# Designing a minibinder against a Bacteroidota GNAT family N-acetyltransferase

The surface this binder covers includes one face of a helix, the neighbouring strands and loops, and the C-terminal tail of the target, a GNAT family N-acetyltransferase from Bacteroidota.

Target sequence: MQIKELYAVSDEPRYQDFFLQGLLAHPACFRISPDEAMEPFPTAGTADSFTLAMEEETTGQLLGVVSFKRAEANRAKLRHRGLLFRMYVDQQAQGKGVGIQLIRALLARVRALGDVRQVNLTVIASNTPARQLYLKLGFIPFALERNAVAHETGYLDEESMALVFTESTPAEFSTIIP

The starting design, a 78-residue minibinder: MIEVELNGKLVEEIPTEEDEVTILVEKEENENIVTIKDKKGKVLAAAILLEEGAFLIYDGKFYLLSKEPKEITLEFVK

The two are predicted to dock like this:
């Protein structure tokens, strides 16, 4: 399996189909309903707005997706924040490190921008697997919104989490090794 | 010119009009990043080394250089 960027022009139909599978399989884990999966591709394919996927190398089958966008790209006081969203890993790809690998690649790419202070996300508070994944990656909860998402005859709480980047150090060397 | 080497072999050349750059290295437990910026702080190129592979960033694009982690060098050449 390998990590690739997805683009609206070339990948929108297969992205929409893949994300719809997640919405149907896990309705209590998403704030988006299945009827909304056919909405436009979520990112512009830029440094500030991109989607990464894990693909099966031989078939091109999607195993997982994650998206990033700068929260308020046109607002000088607000653009230091980024959003991680549209995270889904196929059930058959569970336990293969797909989620961790995708988020690490996203965070490394965002860190390389140099002007993003932190990456935020929201997660349904009862979605224990996703919440544990984000905690493991260093995200820290900072807010809980009660009754944020309608589900069946009731409501689900939504938790906000953030990962704050550390500062980079100037160096004489331009080589990195494993 | 920014030269990109993978295990000491030139694999990419990125043209630039800059005559001076800043080099930043970030080493984390699970990732290493090297970034080359112009005087205004704009990213000209970056290389990322993860357990999952080696990646290059330039011109707003994200490129897979190797599926295996390898030594990456970004060199600014006048």
């Amino acid at each position: 399996m390998q990590i690739k960027e997805l683009y609206a022009v070339s990948d929108e139909p297969r992205y929409q189909d893949f994300f719809l599978q997640g919405l149907l399989a896990h309705p209590a884990c998403f704030r988006i309903s299945p009827d909304e999966a056919m909405e436009p591709f979520p990112t512009a394919g830029t440094a500030d707005s991109f989607t990464l996927a894990m693909e099966e190398e031989t078939t091109g089958q999607l195993l997982g997706v994650v998206s990033f966008k700068r929260a308020e790209a046109n607002r000088a006081k607000l653009r230091h924040r980024g959003l991680l969203f549209r995270m889904y890993v196929d059930q058959q790809a569970q336990g293969k490190g797909v989620g961790i690998q995708l988020i690490r690649a996203l965070l490394a790419r965002v860190r390389a921008l140099g002007d993003v202070r932190q990456v935020n996300l929201t997660v349904i508070a009862s979605n224990t697997p996703a919440r544990q994944l984000y905690l493991k990656l260093g995200f820290i909860p900072f807010a809980l919104e009660r009754n944020a998402v309608a589900h069946e005859t009731g409501y689900l709480d939504e938790e906000s989490m953030a990962l704050v980047f550390t500062e980079s150090t100037p160096a004489e060397f331009s080589t990195i090794i494993p | 010119m920014i030269e990109v080497e993978l295990n000491g072999k030139l694999v990419e050349e990125i043209p630039t009009e800059e005559d001076e750059v800043t080099i930043l290295v970030e080493k984390e437990e699970n990732e290493n990043i090297v970034t080359i910026k112009d005087k205004k702080g704009k990213v000209l190129a970056a290389a990322i080394l993860l357990e999952e592979g080696a990646f290059l960033i330039y011109d707003g694009k994200f490129y897979l250089l190797s599926k295996e982690p390898k030594e990456i060098t970004l060199e600014f050449v006048k």

The target helix presents small alanines (Ala105, Ala108, Ala112) among long, positively charged arginines (Arg104, Arg109, Arg111). All structures and changes in binding here come from computation, not experiment. Each trial is made from, and compared with, the best design so far. Swapped residues belong to the binder, and the residues they touch belong to the target.

## Trial 1: F62L

Phe62, on a binder strand, rests against Leu52 and Arg109. With leucine, computed binding goes down sharply. No reliable pose emerges, so the cause is uncertain, though the starting design may depend on the ring's broad surface.

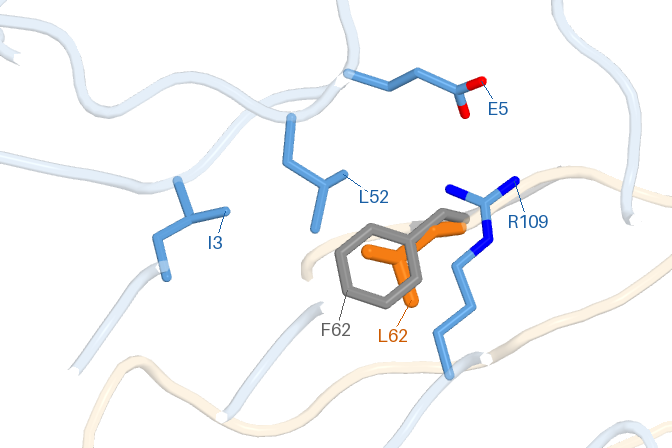
F62L near Leu52 and Arg109, with the old side chain gray, the new one orange and target residues blue. Each close-up shows one of several predicted models, with close polar atoms joined by dashes; the text follows the consensus of the predictions, so the two can differ.

## Trial 2: I72A + L74K

Ile72 and Leu74 pair their strand's backbone with Ile176 and Ser174 in the target's tail, and Ile72 also leans on Ile176. The variant badly underperforms in silico and has no dependable pose. Losing two hydrophobic side chains may unsettle this strand.

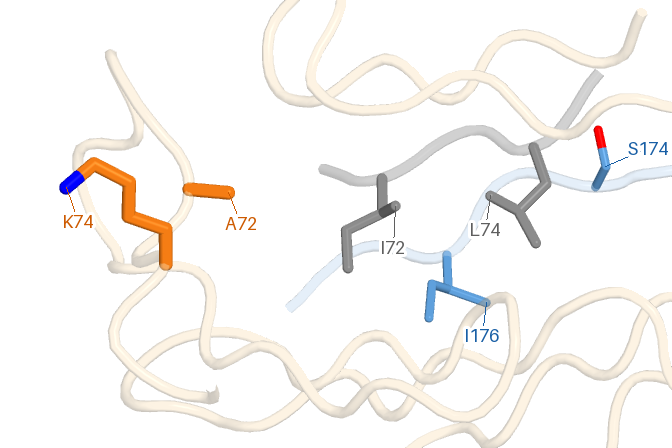
I72A + L74K, with Ser174 and Ile176.

## Trial 3: E26F + L74K

Glu26 forms a salt bridge with Arg111 and a hydrogen bond with Ser168, while Leu74 bonds to Ser174. These swaps are expected to hurt greatly, and the binder cannot be placed with confidence. L74K, shared with trial 2, is a suspect but is not isolated.

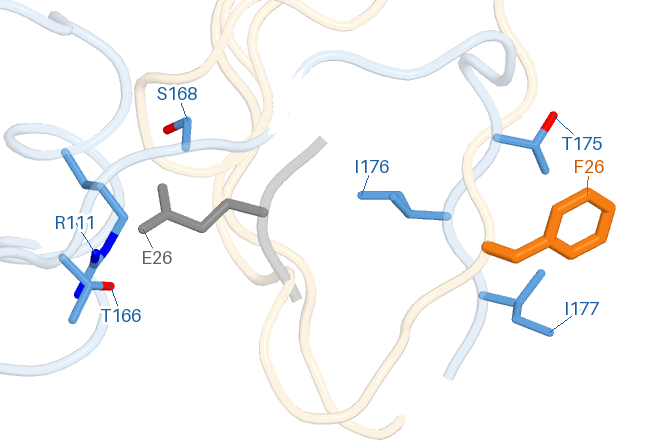
E26F, with Arg111, Thr166 and Ser168.

## Trial 4: I33H

Ile33, on a strand, lies against Ala108 and Arg111. Histidine is predicted to be strongly deleterious, leaving no trustworthy pose. A polar ring probably fits poorly against alanine's methyl group and the hydrocarbon stem of arginine.

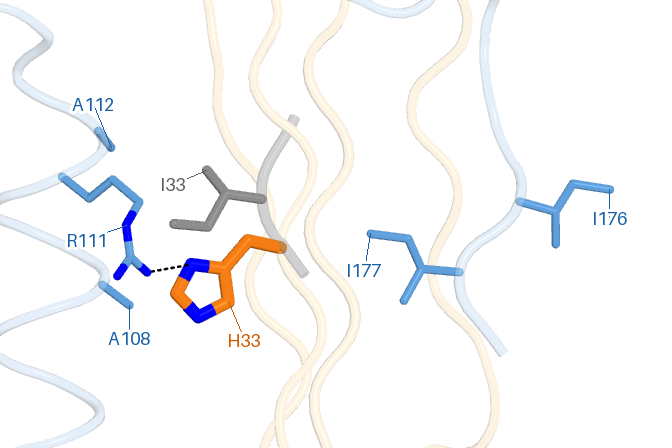
I33H, with Ala108, Arg111 and Ala112.

## Trial 5: L24V + G60E

Leu24, on a strand, touches Pro170, and the loop residue Gly60 only grazes Thr46, Ala47 and Arg109. Computed binding goes up, and both swaps are kept.

Glu60 lies against Thr46 and Ala47, hydrogen-bonds to the Ala47 backbone and uses its own backbone to bond with Arg109. Val24 merely brushes Ala171. The new loop contacts plausibly outweigh some lost along the target's tail, although neither swap is tested alone.

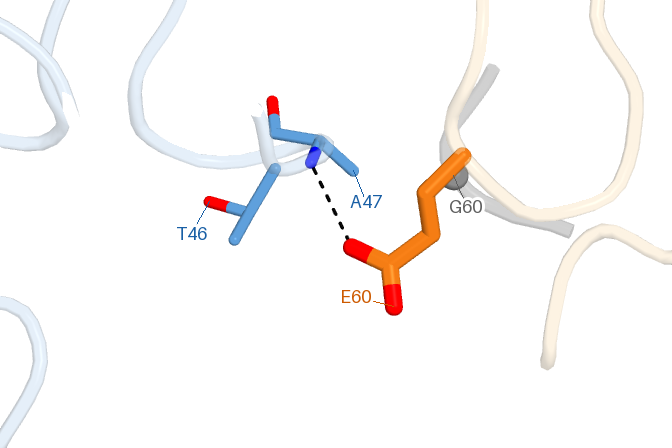
G60E, with Thr46 and Ala47.

## Trial 6: L64Q + K78R

Leu64, on a strand, touches Gln2, while the terminal Lys78 has no lasting partner. The variant is expected to be a stronger binder and becomes the best design so far.

Gln64 hydrogen-bonds to the backbone of Ile3, which a leucine side chain cannot do. Arg78 makes no stable contact, so the glutamine is the likelier, though unproven, contributor.

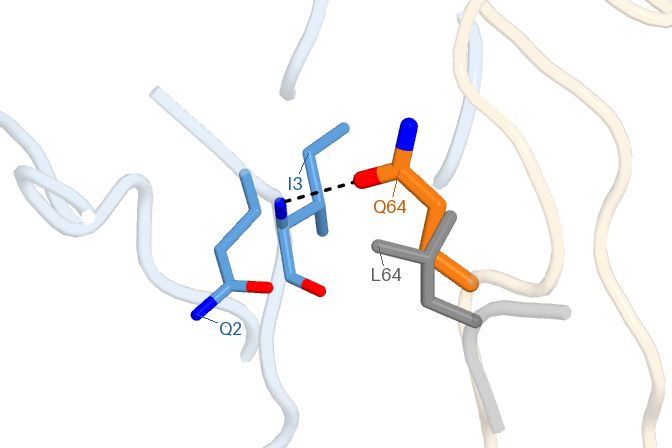
L64Q, with Gln2 and Ile3.

## Trial 7: E28N

In this design, the strand residue Glu28 only skims Arg111, Thr166 and Ser168. Asparagine is predicted to be neutral and is not kept. It finds no regular partner, but there was apparently little to lose.

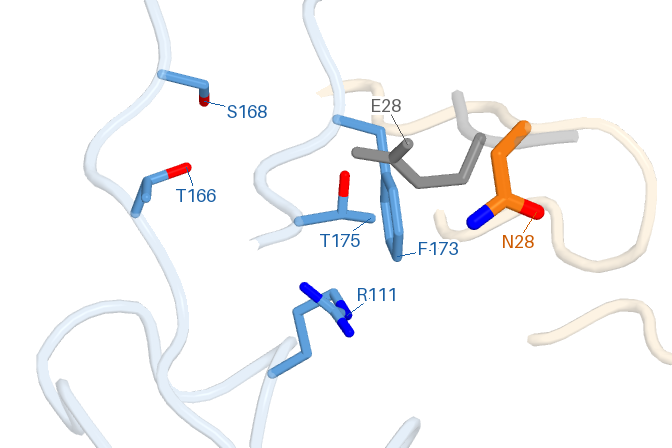
E28N, with Arg111, Thr166 and Ser168.

## Trial 8: E26D + F76R

Glu26 lies along Arg111 and pairs with its charge, and Phe76, on a strand, brushes Ile177 and Pro178. Computed binding goes down steeply.

Asp26 keeps the salt bridge but loses the packing, while Arg76 touches Ile177. Reduced nonpolar contact at position 26 could be responsible, as could a charge replacing an aromatic ring at 76.

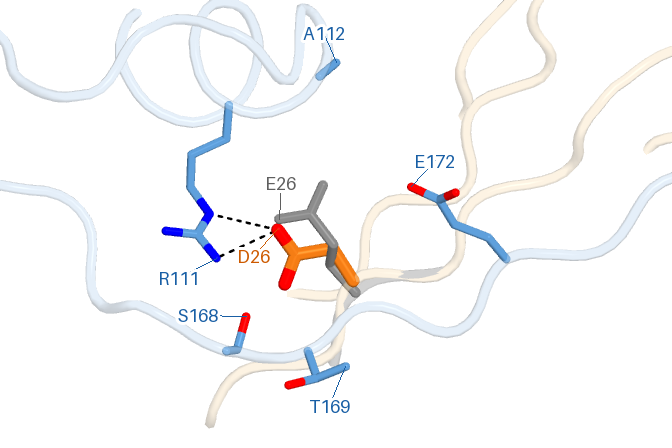
E26D, with Arg111 and Ser168.

## Trial 9: I33Y + T35W

Ile33 now covers Ala108, Arg111 and Ala112, and nearby Thr35 just reaches Ala112. The variant is expected to be a far weaker binder, and no convincing pose is found. Two large rings may crowd a strand that lies close to the helix.

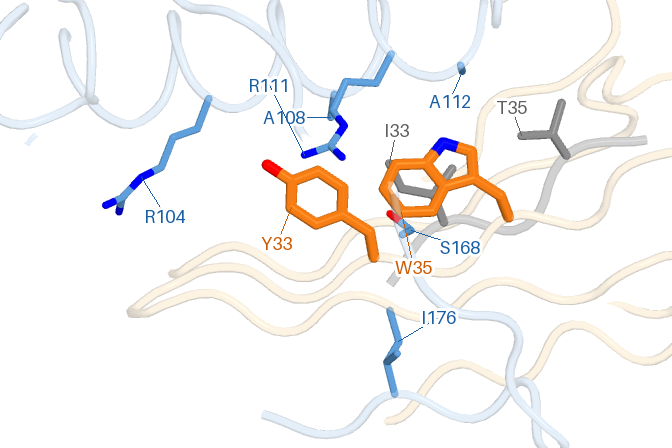
I33Y + T35W, with Ala108, Arg111 and Ala112.

## Trial 10: E60K + F62Q

Glu60 holds the target loop at Thr46 and Ala47, and Phe62 contacts Glu5, Leu52 and Arg109. Together the swaps are predicted to be highly deleterious, with no reliable placement. Lysine cannot accept the backbone hydrogen bond from Ala47, and glutamine is a polar partner for Leu52, so either might be at fault.

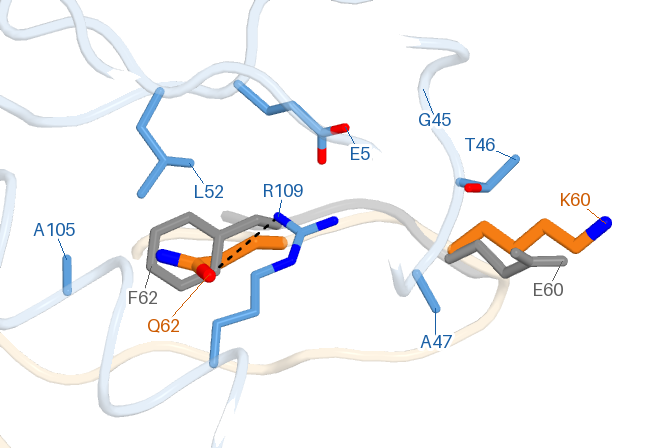
E60K + F62Q, with Thr46, Ala47, Leu52 and Arg109.

## Trial 11: K61R

Lys61, on a strand, leans on Tyr7 and hydrogen-bonds to the Gly45 backbone. Arginine outperforms it in silico and is carried forward.

Arg61 retains both contacts and adds a salt bridge with Glu5. Its broad guanidinium group probably helps by serving several partners at once.

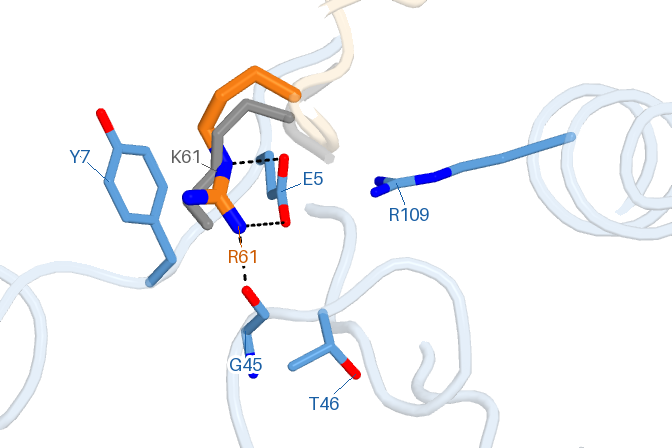
K61R, with Glu5, Tyr7 and Gly45.

## Trial 12: V25T + E26I

Val25 pairs backbones with Thr169 and touches Ala171, while Glu26 contacts Ser168 and forms its salt bridge with Arg111. This combination is expected to hurt severely.

The binder shifts, and neither new residue holds on to the target. Either swap might disturb how this strand sits against the target's tail.

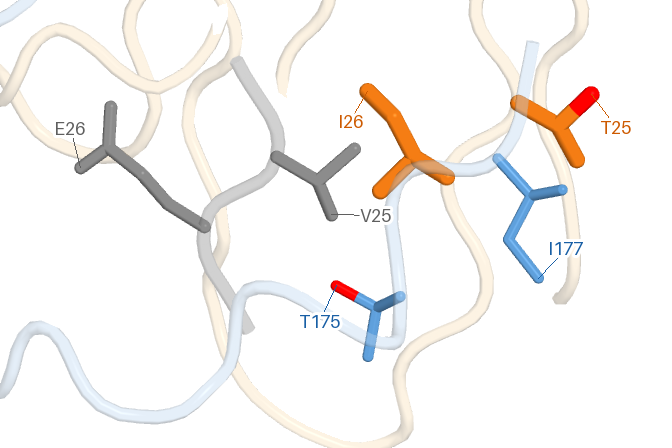
V25T + E26I, with Thr175 and Ile177.

## Trial 13: V43I + I57L

Val43, in a loop, lightly touches Ala112 and Leu113, and Ile57, on a strand, rests on Arg109. Computed binding is essentially unchanged, so neither swap is adopted.

Ile43 sits more firmly on its partners, and Leu57 still meets Arg109. These sites seem to tolerate similar aliphatic side chains.

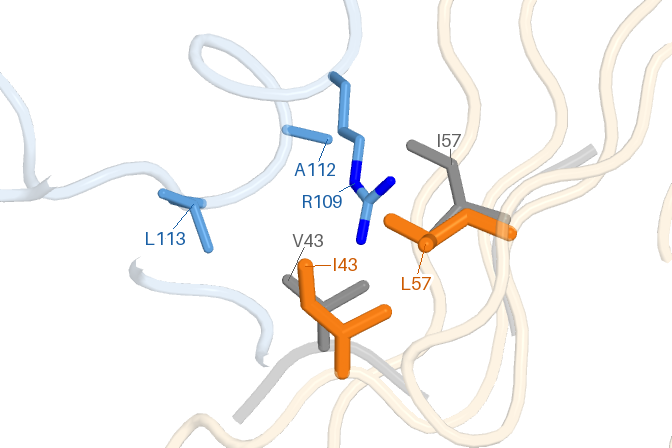
V43I + I57L, with Arg109, Ala112 and Leu113.

## Trial 14: I33L + K70W

Ile33 spans Ala108, Arg111 and Ala112, while Lys70, in a loop, grazes Ile176 and Pro178. The variant underperforms in silico.

Leu33 loses Ala108, and Trp70 settles on no partner. Isoleucine's branching may fit the helix better, although the tryptophan could also contribute.

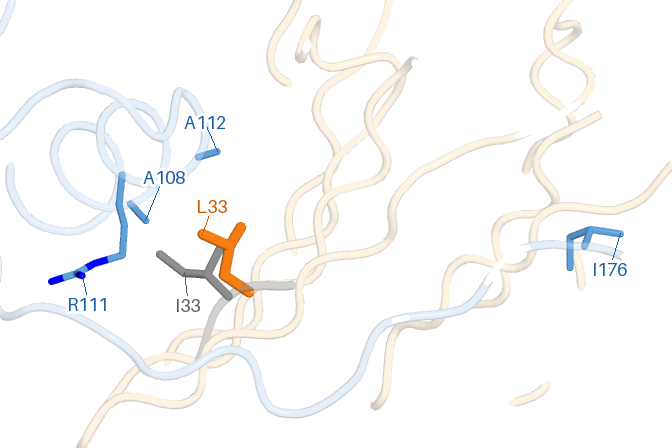
I33L, with Ala108, Arg111 and Ala112.

## Trial 15: F62K

Phe62 now sits against Leu52, Ala105 and Arg109, and its backbone bonds to Glu5. With lysine, the design is expected to be a much weaker binder and lacks a credible pose. A positive charge is probably unwelcome in a nonpolar patch bordered by Arg109.

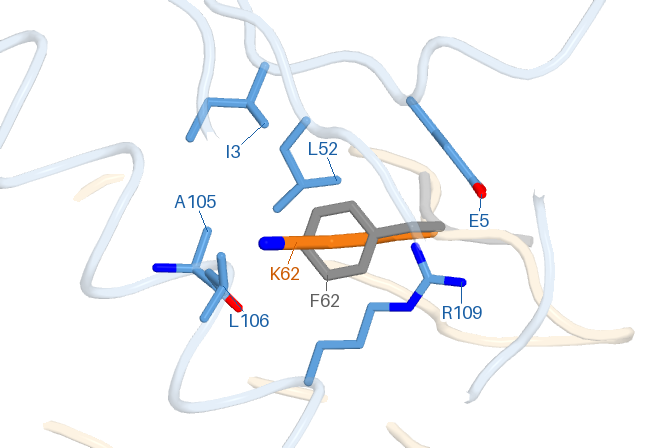
F62K, with Leu52, Ala105 and Arg109.

## Trial 16: F62L

The swap from trial 1 returns in a changed binder, where Phe62 contacts Leu52, Ala105, Arg109 and Glu5. This time it is predicted to be neutral, and phenylalanine stays.

Leu62 keeps every partner except Ala105. The contacts gained since then at binder positions 60, 61 and 64 may make the ring dispensable, a reminder that a swap's effect depends on its background.

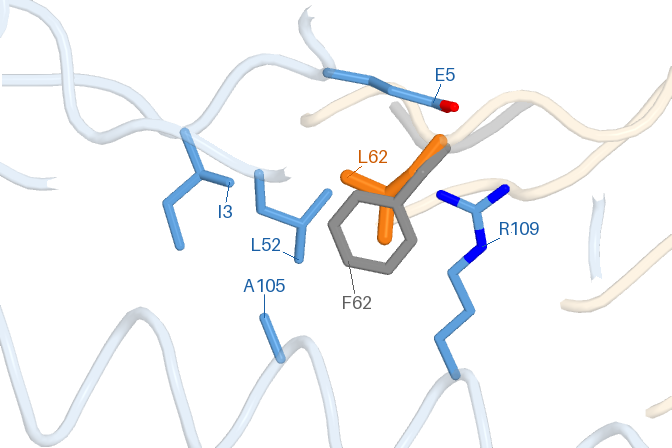
F62L, with Glu5, Leu52, Ala105 and Arg109.

## Trial 17: E26I

Glu26 touches Ser168 and Arg111, forming a salt bridge with the latter. Isoleucine alone is expected to help, and it is kept.

Ile26 rests on Arg111, and the binder's Ile23 gains contact with Phe173. Packing against the arginine's stem may be worth more than the salt bridge, especially as the binder's Glu31 also pairs with that charge. This implicates V25T, alone or in combination, in the loss predicted in trial 12.

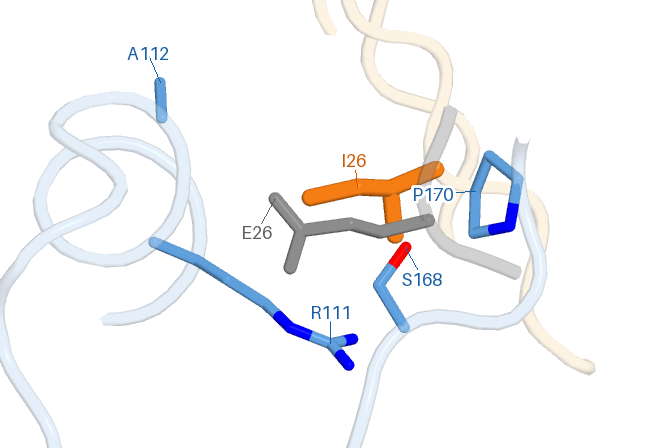
E26I, with Arg111 and Ser168.

## Trial 18: I23W + E28P

Ile23 pairs backbones with Phe173 and touches Phe173 and Thr175, while Glu28, in this design, forms a salt bridge with Arg111. Computed binding goes down a long way.

The binder moves: Trp23 pairs with Ile176 instead, Pro28 has no partner, and binder residues Ile26 and Glu31 lose Arg111. Tryptophan's bulk or proline's missing backbone NH could displace the strand.

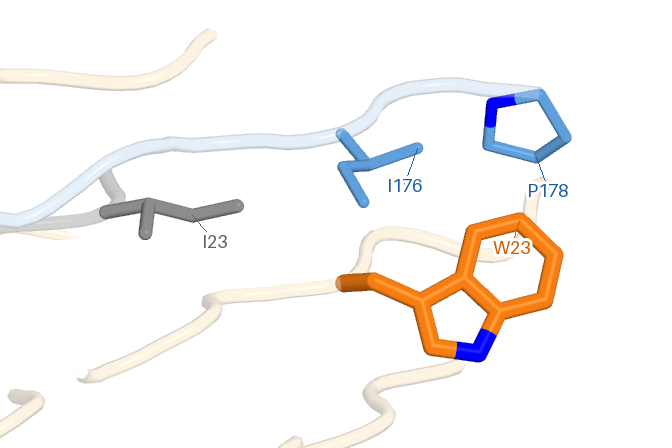
I23W, with Ile176 and Pro178.

## What this target wants from a binder

The best design overall comes from trial 17 and carries L24V, E26I, G60E, K61R, L64Q and K78R. It far outperforms the starting design in silico, with a confidently modelled interface.

Final sequence: MIEVELNGKLVEEIPTEEDEVTIVVIKEENENIVTIKDKKGKVLAAAILLEEGAFLIYDERFYQLSKEPKEITLEFVR

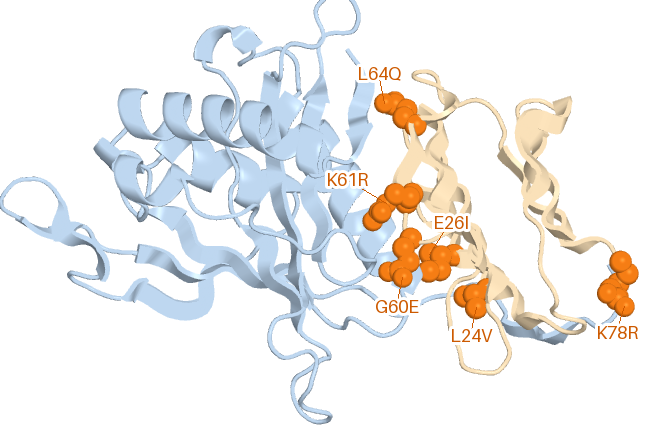
The final complex, with the target pale blue, the binder pale orange and side chains that differ from the start as orange spheres.

Along the target helix, the predictions favor compact hydrophobic side chains: Ile33 over Ala108 and Ala112, and Ile26 against Arg111. Binder position 62 needs a nonpolar residue facing Leu52 and Arg109, with phenylalanine the safer choice and leucine tolerated only in the later design. Around these contacts, the binder's Glu28 and Glu31 pair with Arg111, and its Glu51 and Glu52 with Arg104.

Near the target's N-terminus and adjoining loop, the predictions favor polar side chains with specific partners: Arg61 for Glu5 and Gly45, Glu60 for the Ala47 backbone and Gln64 for the Ile3 backbone. The last two were gained only alongside other swaps.

The predictions argue most directly against histidine at binder position 33 and lysine at 62. Paired swaps also counsel caution with large rings facing the helix, threonine at 25, lysine at 74, and tryptophan or proline in the strand that meets the target's tail.